Changing a nanobody against a Bradyrhizobium nuclease domain

The starting design is a 112-residue nanobody modelled against a Phage-Barnase-EndoU-ColicinE5/D-RelE like nuclease 3 domain-containing protein from Bradyrhizobium. All structures and outcomes here are computed, and none is measured by experiment.

Target: MKQEVKRDDRGNKPRREKRKELSLGPLPVAKINAAFEMELAAGDVVFSAGAQVHAERRHPKEFLLCLPYLSGIVTDPLYIGDDHKNPGIELISRVVAADSMVLVAINLDRDEQGRYHVLSFYPVKAEKIESRRQKGFLKVAPNV

Starting design: EVQLVESGGGLVQAGGSLRLSCVASGIIKLSARYAWYRQPPGNERDWVATIYGENTDYADSVKGRFTVSRDNAKNTLYLQMNSLEPEDTATYYCWDFGRRIWGQGTLVTVSS

Computed backbone of the complex, before any changes:
């Protein structure tokens, strides 16, 4: 993925090309529905330009390292969890390049084209994963 | 038609207590997961607490003061709110995670 960087507020960096919406592949609805007793419809996951700006601002190093791997996290997560902050679903997997577990938050309210939107992504500590697993709020993605 | 109806809100002085209820109608059995959210006047909706079976989790701002519980026989969720502060003023909503249904909300006003 290539971006042309435009002048930013911090000065001398080359300006990036305007961001484009990314298609990340199908949401694994069969796994999510099995894990959380839901009836989500099939749909592709997209990552809007605005959501990308938000994610990069929050976690700039992790954004650059993890962005190429988001499709894998979204379509084949290791863990699926309850997103307390936004009533939705979290998809989690390891990103070796970042030496970190990475969480991708998904808005379950589909757009007019039936697609699911990424809200954000960021690293998450193993202790938090284990704590939420023990409480039943995060589950290993089932094989279905 | 499945509906969630919150009740128990009202005006209370700081330091006081209220118990909110959320009654689920039009269903035989409660979902496994429910949450409470609140929306302060002019602000975004914030997560308060979640219950799944016997497991609970709370926002840091309410830990030790609020307790979420459920009564499956009555199809009712509860939020016990103790040691209320003016910052707890909000409309409180219950959320059925599995069915993805919000209640209508109940207003809590905490006066100083």
């Amino acid at each position: 993925m290539k971006q042309e960087v435009k002048r930013d507020d911090r000065g001398n960096k080359p300006r990036r090309e305007k961001r484009k919406e990314l298609s990340l592949g199908p949401l694994p609805v069969a796994k999510i529905n099995a894990a959380f007793e839901m009836e989500l419809a099939a749909g592709d996951v997209v990552f809007s330009a605005g959501a990308q700006v938000h994610a990069e601002r929050r976690h700039p190093k992790e954004f650059l390292l993890c962005l190429p791997y988001l499709s894998g996290i979204v379509t084949d997560p290791l863990y699926i969890g309850d997103d307390h902050k936004n009533p939705g679903i979290e998809l989690i997997s390891r990103v070796v390049a970042a030496d970190s577990m990475v969480l991708v938050a998904i808005n379950l309210d589909r757009d007019e084209q039936g697609r699911y939107h990424v809200l954000s992504f960021y690293p998450v500590k193993a202790e938090k994963i284990e704590s939420r697993r023990q409480k039943g709020f995060l589950k290993v993605a089932p094989n279905v | 038609e499945v509906q969630l109806v919150e009740s128990g809100g009202g005006l209370v002085q700081a330091g006081g207590s209220l118990r909110l209820s959320c009654v689920a109608s039009g269903i035989i059995k409660l979902s496994a997961r429910y949450a409470w959210y609140r929306q302060p006047p002019g602000n975004e909706r914030d997560w308060v607490a979640t219950i799944y079976g016997e497991n609970t989790d709370y926002a840091d701002s309410v830990k030790g003061r609020f307790t979420v519980s459920r009564d499956n026989a009555k199809n009712t969720l509860y939020l016990q709110m103790n040691s209320l502060e003016p910052e707890d003023t909000a409309t409180y909503y219950c959320w059925d995670f599995g069915r993805r249904i919000w209640g209508q909300g109940t207003l809590v006003t905490v006066s100083s």

Numbering runs sequentially along each chain and follows no antibody scheme. The binder's CDR2 lies against the target's His84 and Lys135 to Phe137, with CDR1's Arg33 alongside. CDR3 reaches the target's Met38, Ile89 and Asp109, while framework aromatics meet its loop from His84 to Pro87. Each design is made from, and compared with, the incumbent, the best so far.

Is R33Q+T50W+N55F+W95L favourable for binding the target?

Prediction: No, unfavourable. Arg33 and Asn55 hydrogen-bond to the target's backbone, Thr50 rests against its His84 and Phe137, and Trp95 covers its Pro87. With all four replaced, the binder cannot be placed reliably, and no single change can be blamed.

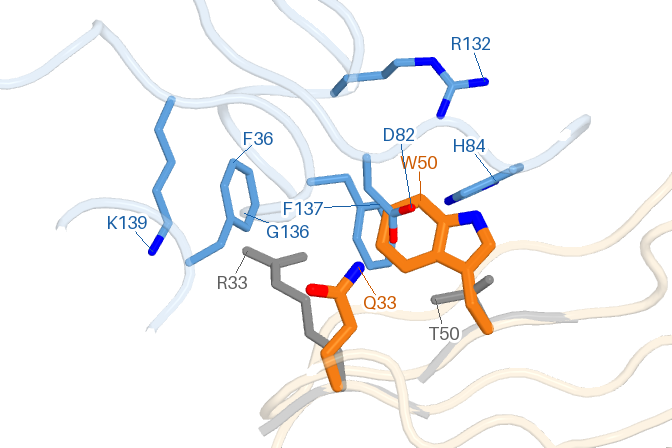
R33Q and T50W laid onto the earlier pose near target Phe36, His84 and Phe137, with old side chains gray, new ones orange and target residues blue. The close-ups each come from a single predicted structure, whose polar contacts are dashed; the text follows the consensus of the predictions, so the two can differ.

With R33L+T50I+D57E+F97Y, would the binder hold on more firmly?

Prediction: No, less firmly. CDR2's Asp57 forms a salt bridge with target Lys135, and CDR3's Phe97 nestles against target Met38, Asp82 and Ile89. Their replacements are conservative, but together with the other changes they leave the pose uncertain.

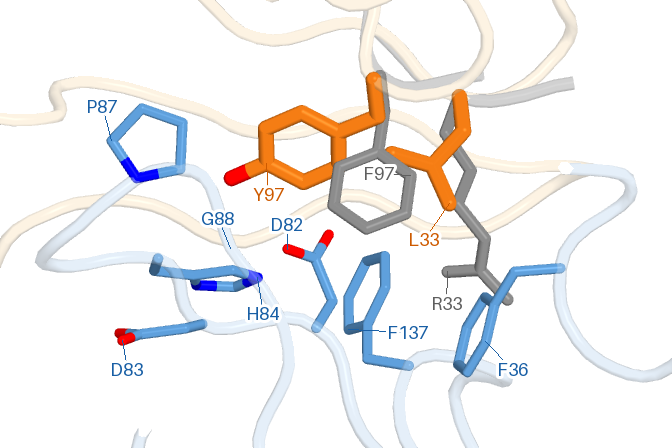
R33L and F97Y laid onto the earlier pose near target Phe36, Asp82 and Phe137.

What is the net effect on binding of N55D+G98N?

Prediction: A net loss. Aspartate lacks the amide that lets Asn55 donate a hydrogen bond, and asparagine adds bulk where CDR3's Gly98 grazes target Glu37 and Met38. Either could matter, but no dependable pose emerges.

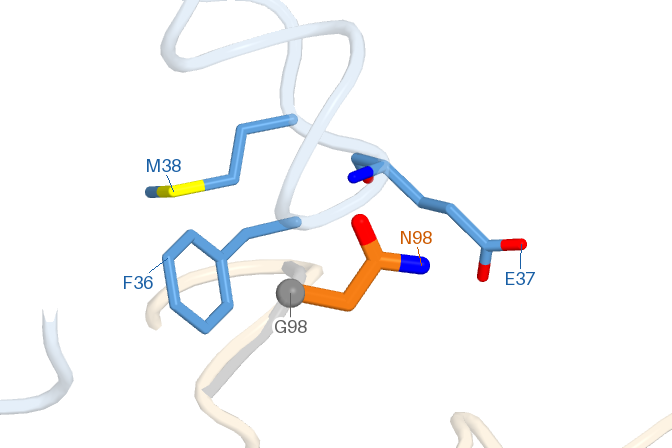
G98N laid onto the earlier pose near target Phe36, Glu37 and Met38.

Is N55L+D57Y a favourable change?

Prediction: No, unfavourable. Leucine cannot make Asn55's hydrogen bond to the backbone of target Lys135, and tyrosine lacks the charge for Asp57's salt bridge to that residue. Where the altered binder sits is unclear.

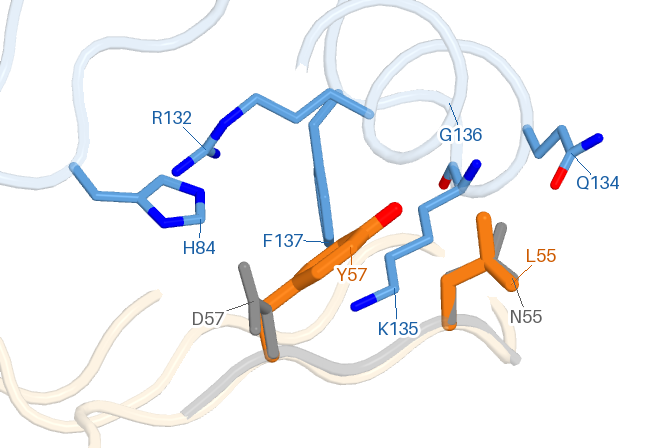
D57Y and N55L laid onto the earlier pose near target His84, Lys135 and Phe137.

Would N55G give a firmer hold?

Prediction: No, a less firm one. Glycine removes the side chain that hydrogen-bonds to target Lys135 and leans on target Phe137, and the pose becomes doubtful. This lone change suggests that asparagine's fit matters, consistent with the other replacements here.

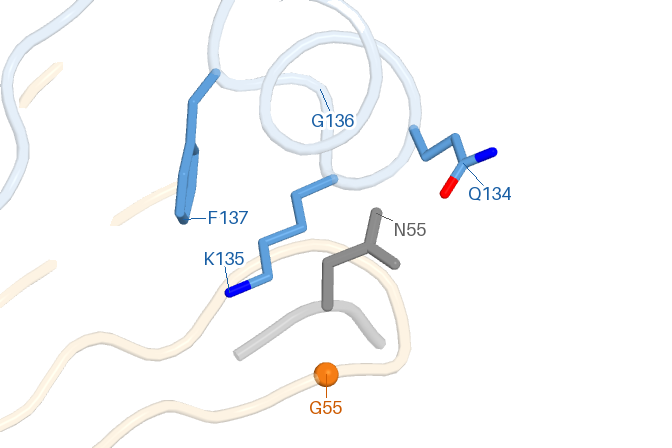
N55G beside target Lys135, Gly136 and Phe137.

What is the net effect of altering the incumbent with L30S+S31D?

Prediction: A net gain, and this design becomes the incumbent. Neither original CDR1 residue touches the target consistently, nor does Ser30, and Asp31 sits near the like-charged target Glu37. The contacts do not explain the gain.

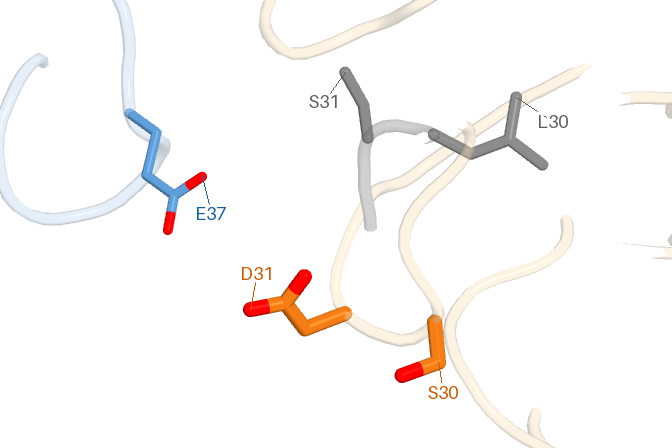
S31D and L30S near target Glu37, with the old binder laid onto the new pose.

Does D57Y+G98H favour binding?

Prediction: No, it is strongly unfavourable. Tyrosine removes the charge that pairs with target Lys135, and histidine puts a ring where Gly98 skims target Phe36, Glu37 and Met38. Lost pairing or crowding may be responsible, though the pose is too uncertain to tell.

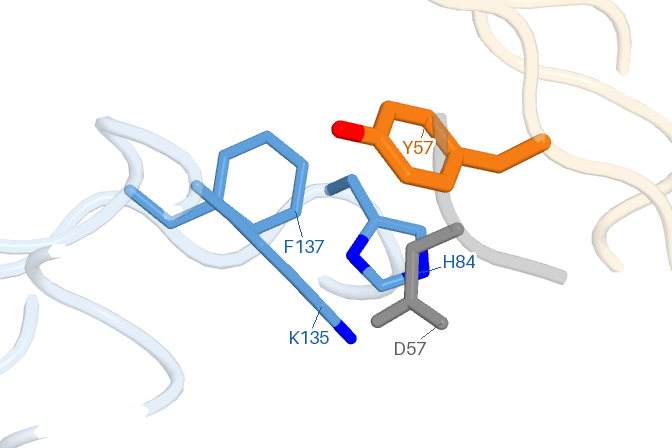
D57Y beside target His84, Lys135 and Phe137.

With D31R, would the binder hold on more firmly?

Prediction: No, less firmly. Arg31 replaces the like-charge encounter with a salt bridge to target Glu37, but the binder's Asp57 loses its packing on target His84. An attractive charge pair does not guarantee a better interface overall.

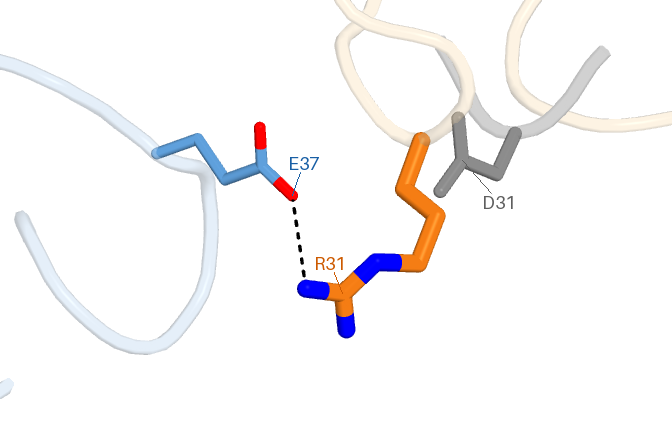
D31R beside target Glu37.

What is the net effect of F97A?

Prediction: A net loss. Phe97 fills a largely hydrophobic patch of target Phe36, Met38, Asp82 and Ile89, whereas alanine only brushes Met38. The binder's Arg33 and Arg100 also lose some packing. New contacts, from Trp47 to target Lys85 and from Gly98 to the backbone of target Glu39, apparently cannot replace the ring.

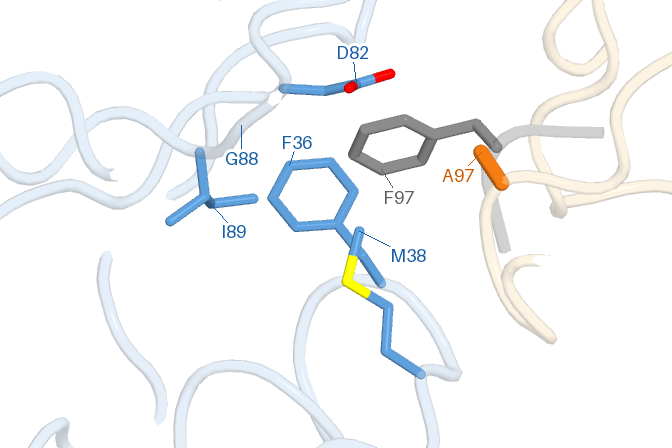
F97A beside target Phe36, Met38, Asp82 and Ile89.

Is R33Q+T50L+D57E+R100Y favourable?

Prediction: No, strongly unfavourable. CDR3's Arg100 lies along target Met38 and Leu108 and hydrogen-bonds to the backbone of target Pro87. Replacing it along with three residues that touch target Phe137 leaves no trustworthy pose, and the effects cannot be separated.

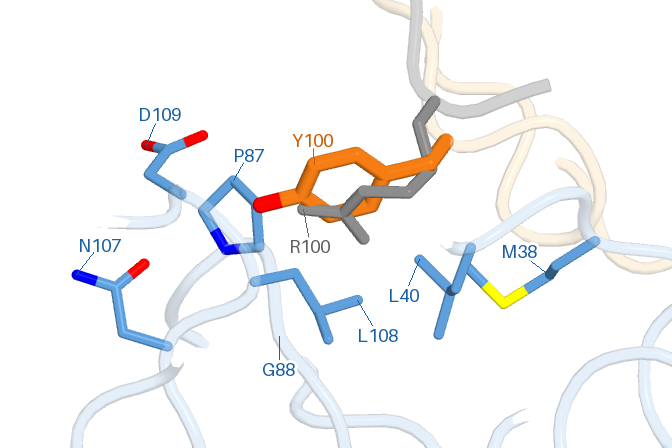
R100Y beside target Met38, Pro87, Leu108 and Asp109.

Would N55R+W95I tighten the binder's hold?

Prediction: No, it holds far less firmly. Arginine is much longer than the asparagine that bonds to target Lys135, and brings a like charge toward it. Isoleucine offers target Pro87 no aromatic face to stack on. Both are plausible costs, but the placement is unresolved.

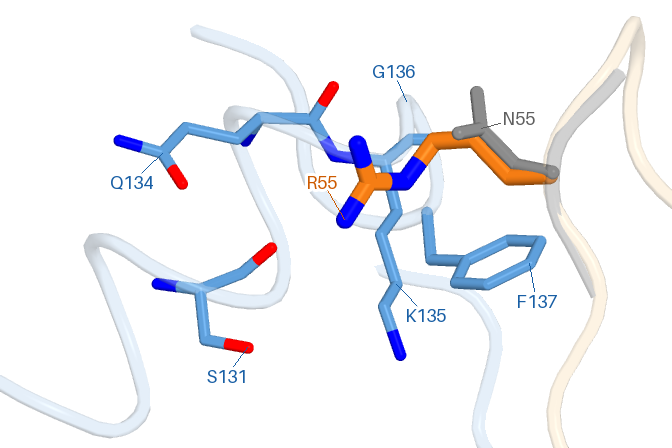
N55R laid onto the earlier pose near target Lys135, Gly136 and Phe137.

What is the net effect on binding of R33S?

Prediction: A large net gain, making this the incumbent. Arg33 lies across target Phe36, Asp82 and Phe137 and bonds to the backbone of target Gly136. Ser33 instead hydrogen-bonds to that Asp82, while framework Tyr37 loses its bond to the backbone of target His84. A small hydroxyl side chain probably fits here better than a long one.

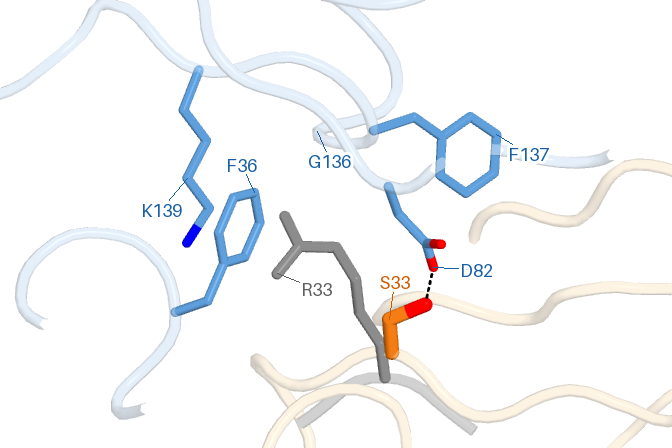
R33S beside target Phe36, Asp82, Gly136 and Phe137.

Is D31R+Y34T a favourable change?

Prediction: No, unfavourable. Arg31 bonds to the backbone of target Ala34 and engages target Glu37, but CDR1's Lys29 trades its salt bridge with that glutamate for simple packing, a possible cost. Binder position 34 makes no lasting target contact either way.

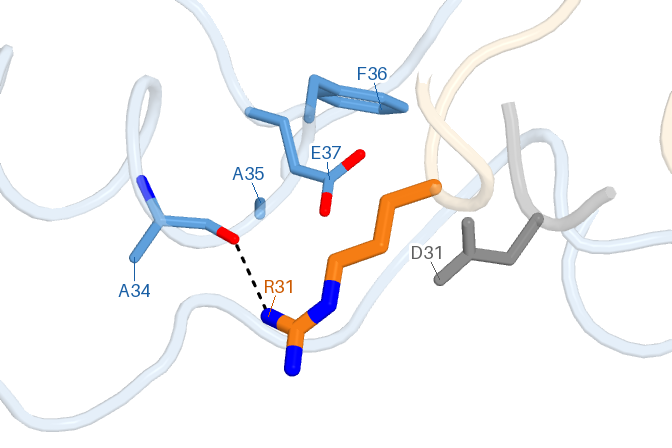
D31R near target Ala34 and Glu37, with the old binder laid onto the new pose.

With K29S+D31R, would the binder hold on more firmly?

Prediction: No, far less firmly. Arg31 takes over the salt bridge to target Glu37, while Ser29 hardly reaches it. The two positions seem not to be interchangeable, though the contacts do not explain so large a loss.

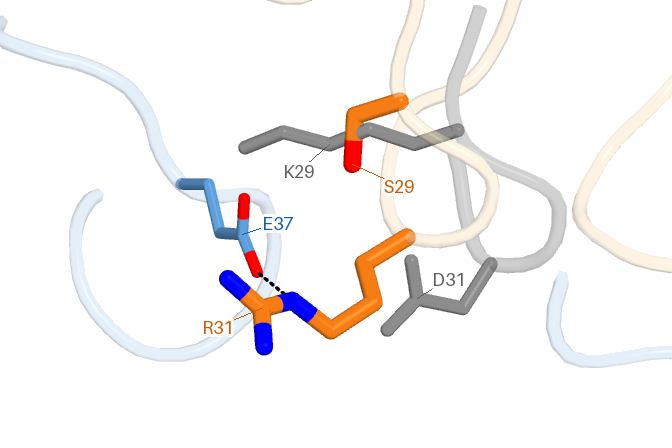
D31R and K29S beside target Glu37.

What is the net effect of K29R+F97N+G98R+R100Y?

Prediction: A large net loss. Arg29 keeps lysine's charge, but CDR3 gives up Phe97's hydrophobic ring and Arg100's salt bridge to target Asp109, and gains bulk at position 98. No convincing pose remains to apportion the damage.

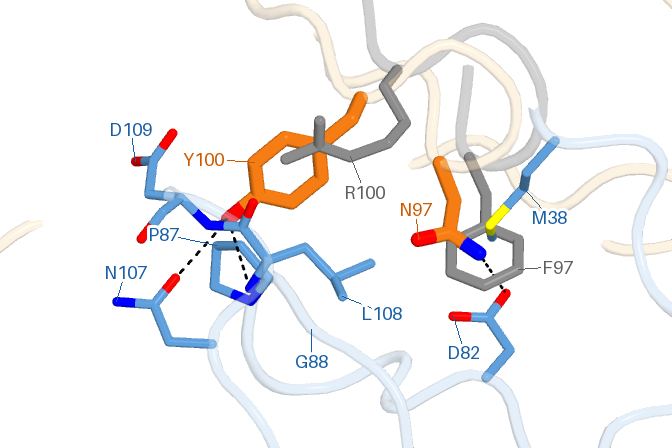
R100Y and F97N beside target Met38, Asp82, Leu108 and Asp109.

Does K29S+T56S favour binding?

Prediction: No, it is strongly unfavourable. Serine cannot keep Lys29's salt bridge to target Glu37, while CDR2's Thr56 only grazes target Lys135 and Phe137. The bridge is the likelier cost in this setting, but neither change is isolated and the pose is unreliable.

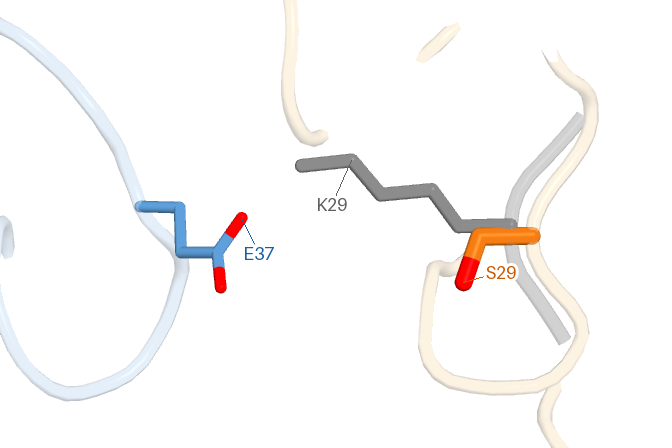
K29S laid onto the earlier pose near target Glu37.

Would F97I+G98R give a firmer hold?

Prediction: No, a far weaker one. Isoleucine stays hydrophobic but lacks the flat ring that meets target Phe36, Met38 and Asp82, and arginine may crowd the space beside Gly98. The binder has no well-defined placement.

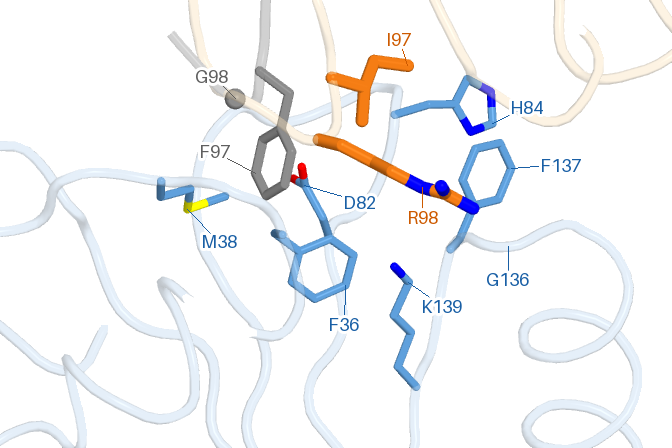
F97I and G98R beside target Phe36, Met38 and Asp82.

What is the net effect of altering the incumbent with K29S+D31R+Y34T+G53K?

Prediction: A net gain, and all four changes are kept. Lys29's salt bridge goes, but Ser29 hydrogen-bonds to target Glu37 and the backbone of target Phe36. Arg31 lies against both and makes backbone-mediated bonds with target Ala35 and Lys139. The binder's Trp47 and Thr50 now bond to the backbone of target His84, and Asp57 leaves target Phe137 and pairs with target Lys85. Thr34 and CDR2's Lys53 make no persistent target contact. Since K29S+D31R and D31R+Y34T each lose, the benefit seems to depend on context, and G53K is never tested alone.

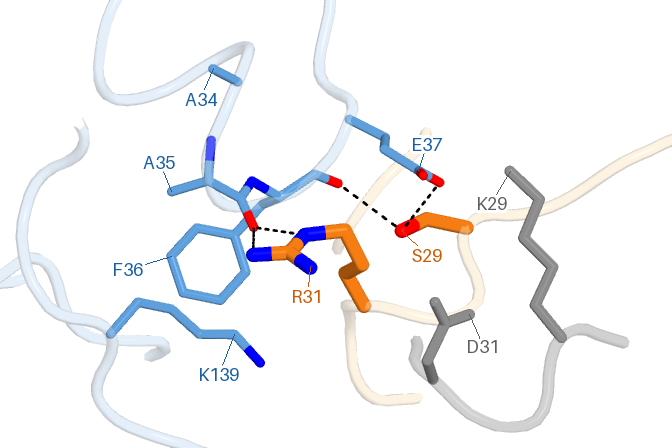
D31R and K29S beside target Ala35, Phe36, Glu37 and Lys139.

This design is the best overall, predicted to bind far better than the start and modelled with a confident interface. It carries K29S+L30S+S31R+R33S+Y34T+G53K.

Final design: EVQLVESGGGLVQAGGSLRLSCVASGIISSRASTAWYRQPPGNERDWVATIYKENTDYADSVKGRFTVSRDNAKNTLYLQMNSLEPEDTATYYCWDFGRRIWGQGTLVTVSS

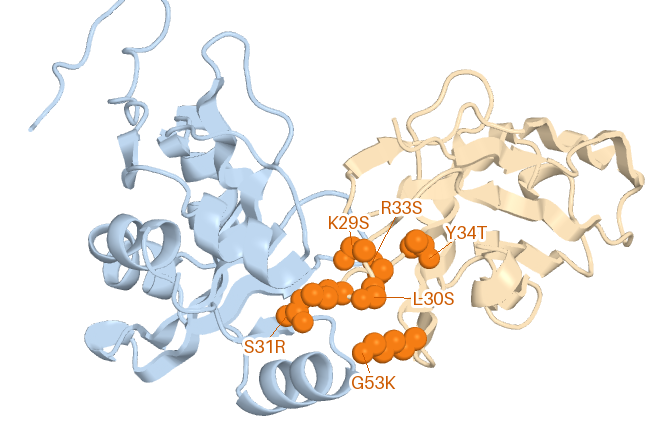
The whole final complex, with the target pale blue, the binder pale orange and side chains that differ from the start as orange spheres.

The predictions favor a binder with a small hydroxyl side chain at 33 facing target Asp82, an aromatic ring at 97 over target Phe36, Met38 and Ile89, and asparagine at 55 for the backbone of target Lys135. Single changes support each of these. Less directly, they favor keeping Thr50 and Asp57 by target His84, Arg100 by target Leu108 and Asp109, and Trp95 on target Pro87. The unvaried Tyr37, Trp47, Tyr52 and Trp102 complete this aromatic surface.

Near target Glu37, they favor Ser29 and Arg31 only in the combination with Thr34 and Lys53, and otherwise Lys29 and Asp31 fare better. They argue against shrinking Phe97, replacing several interface residues at once, or trusting a new salt bridge on its own. Enlarging Gly98 also looks risky, though it is only tried alongside other changes.